# Designing a minibinder against a Solitalea helix-turn-helix protein

The target is a helix-turn-helix protein from Solitalea, possibly one domain of a longer chain. The site spans several helices and adjoining loops, with both nonpolar and charged side chains.

Target sequence: MSMILTDFEYLEETDTKFKKTLAMEIKRARESKRLTQKEFYSATGINIARIETGKQHISVKTLRVVCYTLDISLGGLFNCVRC

The starting binder has 76 residues and three helices: NELKKPLSLKQLNDMLLKLAFLVHPDPESERIGVSIFRRNKKRMKRAIKKVRKKDPKLADDMQESFDIVDEAAKAQ

This is the structural model for those sequences.
Amino acid sequence: MSMILTDFEYLEETDTKFKKTLAMEIKRARESKRLTQKEFYSATGINIARIETGKQHISVKTLRVVCYTLDISLGGLFNCVRC
Amino acid sequence: NELKKPLSLKQLNDMLLKLAFLVHPDPESERIGVSIFRRNKKRMKRAIKKVRKKDPKLADDMQESFDIVDEAAKAQ
Repeated sequence: MSMILTDFEYLEETDTKFKKTLAMEIKRARESKRLTQKEFYSATGINIARIETGKQHISVKTLRVVCYTLDISLGGLFNCVRC
Repeated sequence: NELKKPLSLKQLNDMLLKLAFLVHPDPESERIGVSIFRRNKKRMKRAIKKVRKKDPKLADDMQESFDIVDEAAKAQ
């Protein structure tokens, strides 16, 4: 598997914006479910407080668990950002 | 002639997820994300097919990100 090197480097440079946008939408979804960060941790073992800082790299496996727990789809998350 | 970056499964998934976010409402980011996607689309498509053999759930997540970007590319 591969991608063009300069394209990979560009995506790495934009990583901060990506993490902040993702953290913001995750926080909004958690709050809409009226879940505290502590309650989320108790249910999943995931430190969502660190994710919501927008400074942590998040794996897709972790993102899938977060989305499942918050009853949001990955596509729905991206579409909310587009609005 | 173009240098290629070999990607792990994690890196491929990270790049697809980042591309899906690049096509958000900012027109300049959308144009850039679509351009990167078009240059790498065939390789990413083949890679998702290989991932599906090992980890179907991860392949589903990758496919969702791929489809979001592909939809944006078709709209341009």

All structures, and all verdicts on whether a mutation helps binding, come from computation rather than measurement. Each trial mutates the best binder so far, called the parent, and is compared with it.

## Binder helix 1 and the adjoining loop

Trial 1 is N13D/A20F/P25Q. In helix 1, N13 has no steady contact and A20 grazes target F78, while loop residue P25 rests on target R82. The predicted effect is strongly positive, and this becomes the parent. D13 meets target S59 and V60, hydrogen bonding to the V60 backbone. F20 covers target L74, G75 and F78, and Q25 only brushes target K17. A polar anchor and more buried nonpolar surface could both help, but the whole pose shifts, so no single mutation can be credited.

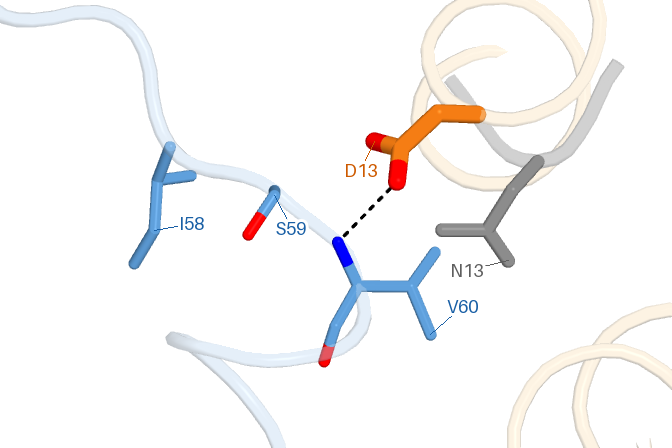
N13D beside target I58, S59 and V60, with the old side chain gray, the new one orange and target residues blue. Only one of the repeated predictions is pictured each time, with dashes for its possible hydrogen bonds; only those that persist from model to model count as bonds in the text.

Trial 2 introduces H24S/E71K. H24, in helix 1, skims target G75, F78 and N79; E71, in helix 3, has no steady partner. The pair is predicted to be beneficial and is carried forward. S24 settles against target F78, perhaps because a smaller side chain fits better. K71 makes no steady contact, although a charge effect remains possible.

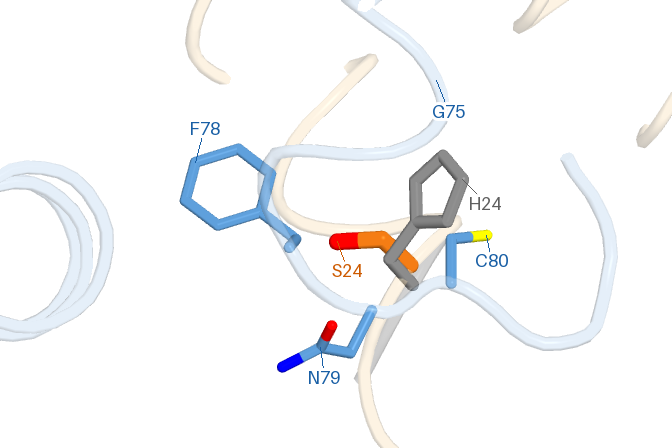
H24S near target G75, F78, N79 and C80.

## Contacts across the three binder helices

Trial 3 combines Q25E/I36Y/D61G. Q25 brushes target K17, I36 in helix 2 lies on target D7 and Y10, and D61 in helix 3 forms a salt bridge with target R64. The combination is computed to be highly unfavorable. No reliable pose emerges, so contacts cannot explain the result, though tyrosine may be too bulky at position 36.

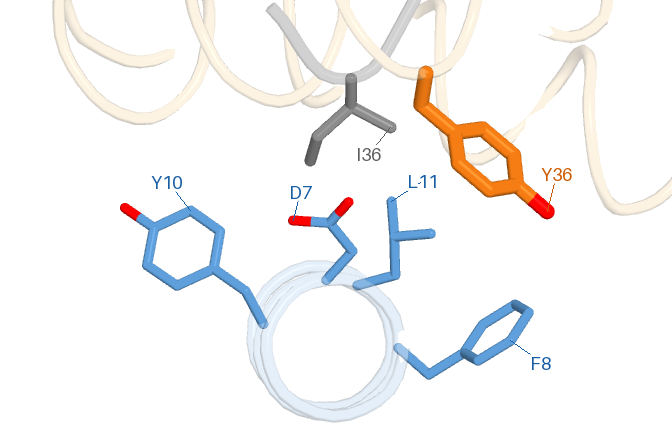
I36Y with target D7, F8, Y10 and L11.

In trial 4, D13A/E30S/E64M replaces the hydrogen bond donor's partner at position 13, which binds the target V60 backbone, a helix 2 glutamate without steady contacts, and a helix 3 glutamate paired with target R64. The predicted effect is strongly negative. A13 scarcely reaches target V60, and neither S30 nor M64 holds a contact. Losing two polar links is the likely cost.

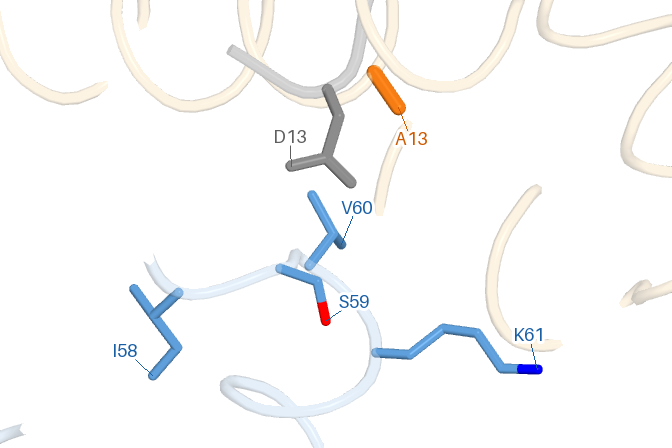
D13A beside target I58, S59, V60 and K61.

Trial 5 makes K18R/F21V in helix 1. K18 lies against target L11 and F18 and forms a salt bridge with target D15. F21 spans target T14, K17, F18, T21 and F78. The variant is predicted to be deleterious. R18 keeps the lysine's contacts and adds a hydrogen bond to the target L11 backbone. V21 gains target L22 but loses T14 and K17, suggesting that valine covers this broad patch less well.

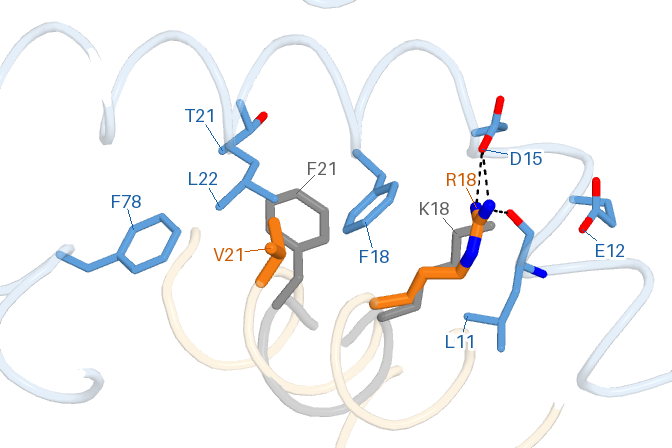
F21V and K18R among target L11, E12, D15, F18, T21, L22 and F78.

Trial 6 is L17F/F21H/I36V. L17, in helix 1, nestles among target F18, I58, S59 and V60; F21 covers its broad patch, and I36 touches target D7 and Y10. The set is computed to be very unfavorable, with no dependable pose. Crowding at position 17 or added polarity at 21 could be responsible.

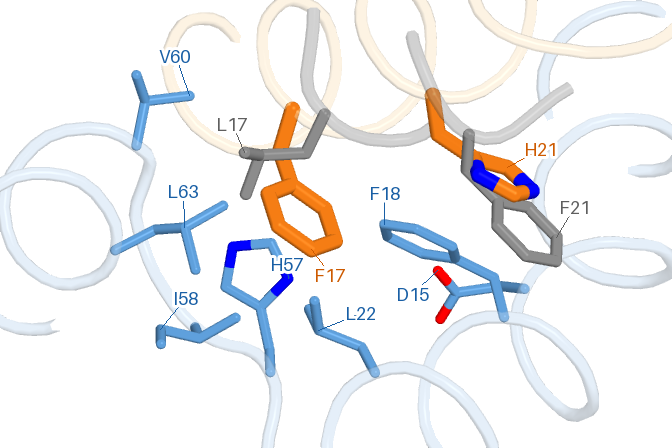
L17F and F21H with target D15, F18, L22, H57, I58, V60 and L63.

Trial 7 tests L7F/F20L. Loop residue L7 touches target F8, and F20 sits on target L74, G75 and F78. The exchange is predicted to be neutral, and the parent stays. F7 still meets target F8, and L20 retains target L74 and F78. Both positions appear to accept either aromatic or aliphatic bulk.

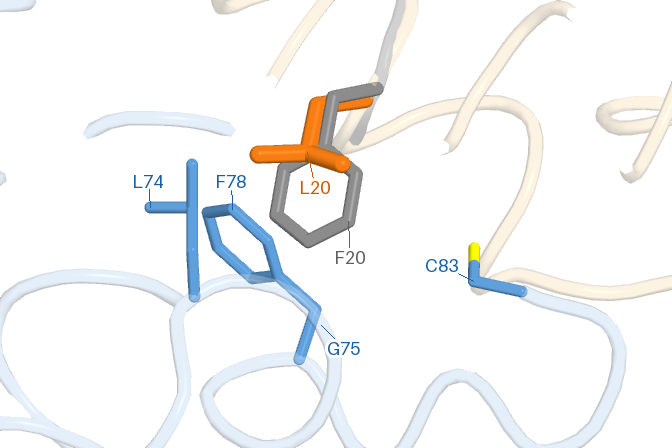
F20L near target L74, G75, F78 and C83.

## Binder helix 3 and the surface around target V60

Trial 8 places L58N/S65L in helix 3, where L58 leans on target K61 and S65 hardly reaches target L74. The predicted effect is positive, making this the new parent. N58 only grazes target V60 and K61, whereas L65 packs against target V60 and L74, and binder F20 loses its contact with the latter. Leucine bridging two nonpolar side chains is a plausible source of the gain, though it is not tested alone.

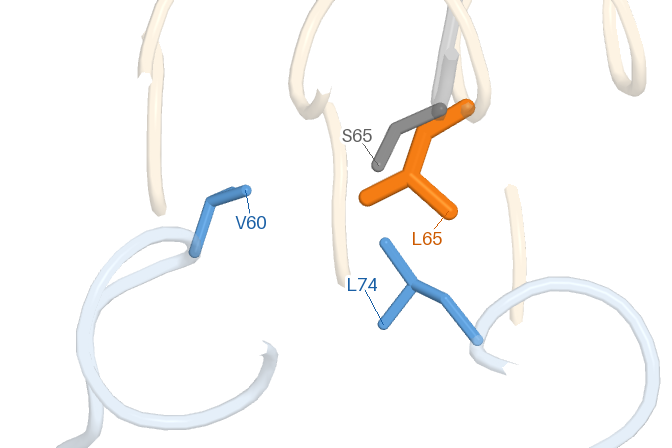
S65L with target V60 and L74.

Trial 9, R39L/L65D, alters the helix 2 arginine that pairs with target D7 and the leucine on target V60 and L74. It is predicted to be severely deleterious, and no trustworthy pose is found. Removing a salt bridge and placing a charge against nonpolar surface may each contribute.

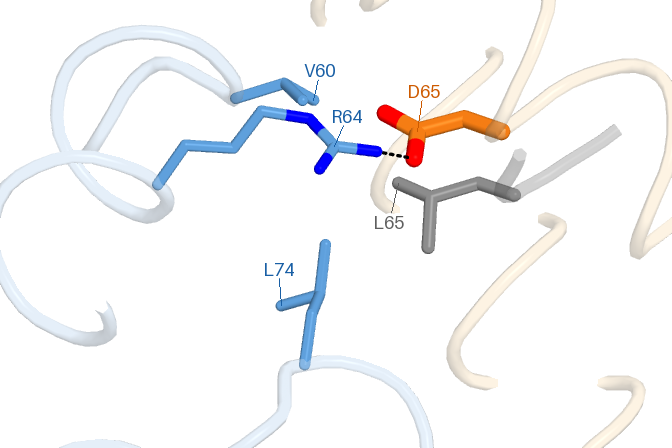
L65D beside target V60, R64 and L74.

## The middle of binder helix 1 and its flanks

Trial 10 applies L17Q/F21A to the two residues that share target F18, with L17 also touching target I58, S59 and V60, and F21 reaching from target T14 to F78. The result is computed to be unfavorable. Q17 hydrogen bonds to the target I58 backbone, but A21 loses target T14, K17 and T21. The new bond and other contacts gained nearby apparently do not repay the lost nonpolar bulk.

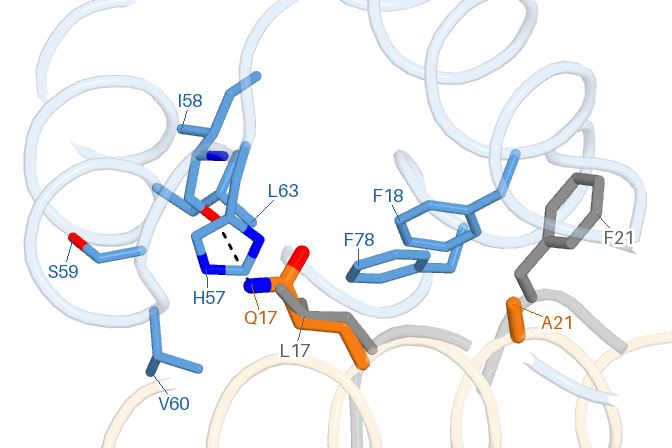
L17Q and F21A among target F18, H57, I58, S59, V60, L63 and F78.

Trial 11 is L17M/E64S. L17 occupies the same pocket beside target F18, and E64 now only skirts target R64, L74 and G75. The predicted effect is negligible, so the parent is retained. M17 keeps the leucine's contacts and adds target L63, consistent with a flexible nonpolar chain fitting here. S64 remains marginal.

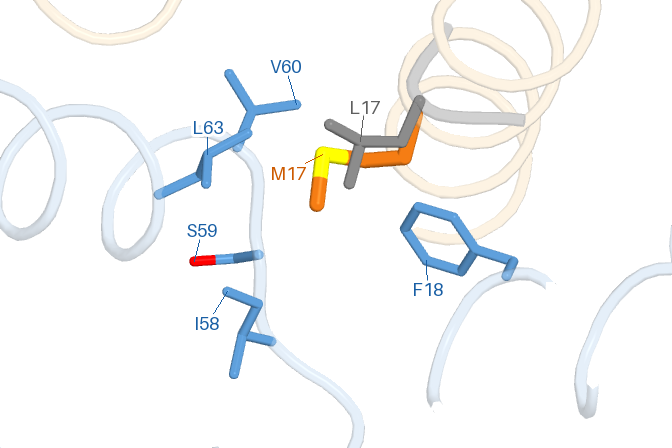
M17, from mutation L17M, with target F18, I58, S59, V60 and L63.

In trial 12, I36V/D61G shortens the residue on target D7 and Y10 and removes the aspartate paired with target R64. The pair is predicted to be neutral and is not adopted. V36 keeps only target D7, and G61 loses the salt bridge, while binder K57 gains a backbone hydrogen bond to target R64. The lost contacts seem dispensable, which shifts suspicion to Q25E or I36Y in trial 3, and to L17F or F21H in trial 6.

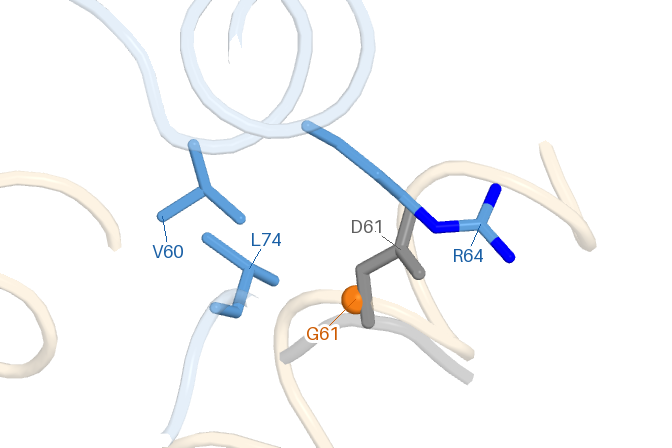
D61G near target V60, R64 and L74.

Trial 13 makes K10A/L22I in helix 1. K10 glances off target H57, and L22 rests on target Y10 and T14. The changes are computed to be neither favorable nor unfavorable, leaving the parent in place. A10 gives up a marginal contact and I22 preserves both of the leucine's partners, probably explaining the tolerance.

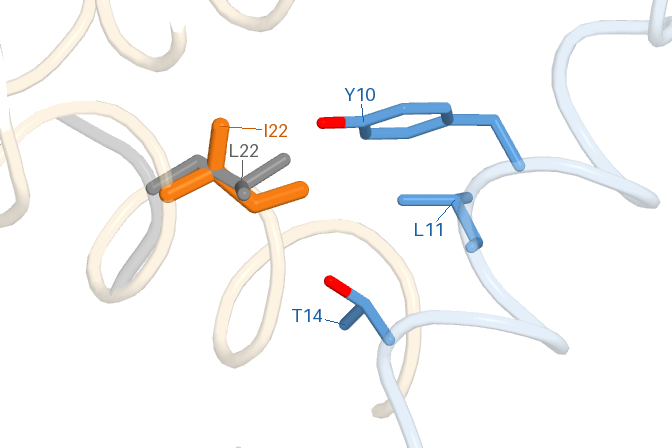
L22I beside target Y10, L11 and T14.

Trial 14 combines L17Q/R39E/M62D. L17 fills its pocket by target F18, R39 pairs with target D7, and M62 in helix 3 lies on target V60. The predicted effect is sharply negative. Q17 again bonds to the target I58 backbone, but E39 and D62 barely reach their former partners, and the salt bridge from binder D55 to target K61 disappears. Repulsion from target D7 and reduced nonpolar packing are likely causes.

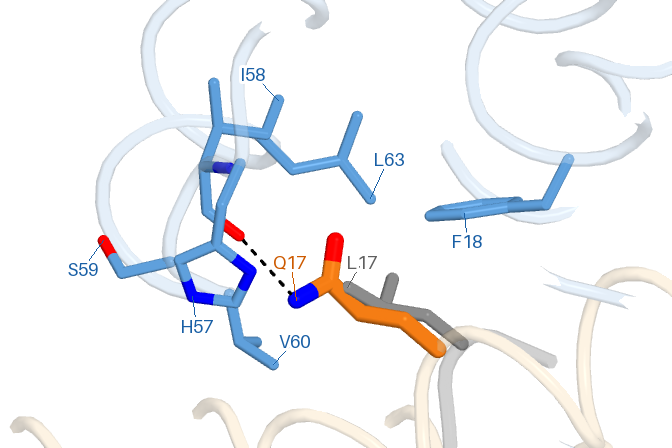
L17Q with target F18, H57, I58, S59, V60 and L63.

Trial 15 introduces F20S/F21I/R43N. F20 covers target G75 and F78, F21 spans the patch around target F18, and R43 in helix 2 grazes target F8. Together they are predicted to be deleterious. S20 keeps only target F78, I21 loses target T14 and K17, and N43 has no steady contact. New hydrogen bonds from binder V23 and S24 seem not to offset the loss of both rings.

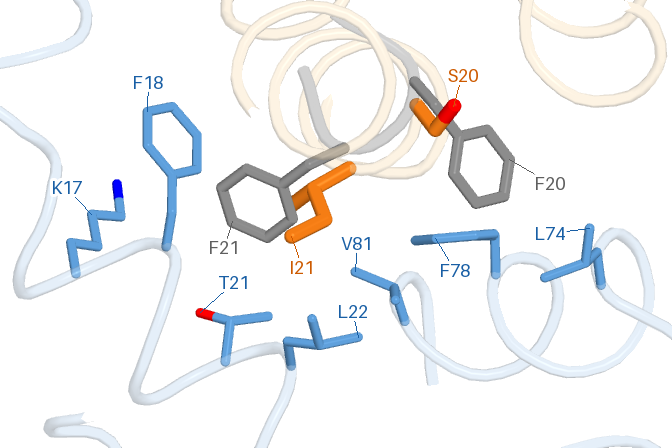
F21I and F20S among target K17, F18, T21, L22, L74, F78 and V81.

Trial 16 is D13G/L22I/M62Q. D13 bonds to the target V60 backbone, M62 packs on that same valine, and L22 touches target Y10 and T14. The variant is computed to be strongly unfavorable and yields no credible pose. Since L22I is tolerated in trial 13, weakened contact with target V60, or glycine destabilizing helix 1, is the likelier explanation.

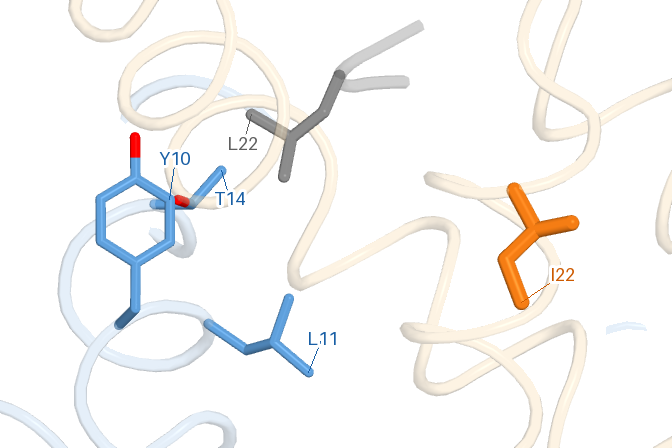
L22I overlaid on the parent's pose, with target Y10, L11 and T14.

## The complete interface

The best design comes from trial 8 and carries N13D/A20F/H24S/P25Q/L58N/S65L/E71K. Its interface is modelled with confidence, and it is predicted to bind far better than the starting binder.

Final sequence: NELKKPLSLKQLDDMLLKLFFLVSQDPESERIGVSIFRRNKKRMKRAIKKVRKKDPKNADDMQELFDIVDKAAKAQ

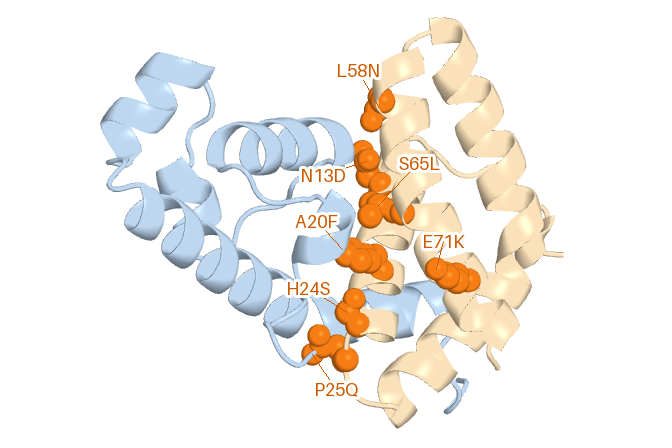
The final complex, with the target pale blue, the binder pale orange and side chains that differ from the start as orange spheres.

Because mutations are always tested in groups, the preferences at individual positions are inferences. The predictions favor a nonpolar core on binder helix 1: leucine or methionine at 17 between target F18 and V60, phenylalanine or leucine at 20 on target F78, and phenylalanine at 21 across the target F18 patch. They also favor nonpolar side chains at binder positions 62 and 65, covering target V60 and L74. The preferred polar anchors are binder D13 at the target V60 backbone and binder R39 opposite target D7, while binder positions 7, 10, 22 and 61 appear more forgiving.

The predictions argue against shrinking binder F21, putting glutamine or a bulky ring at 17 or tyrosine at 36, removing the D13 or R39 anchors, and placing acidic side chains against the nonpolar surface of target V60 and L74.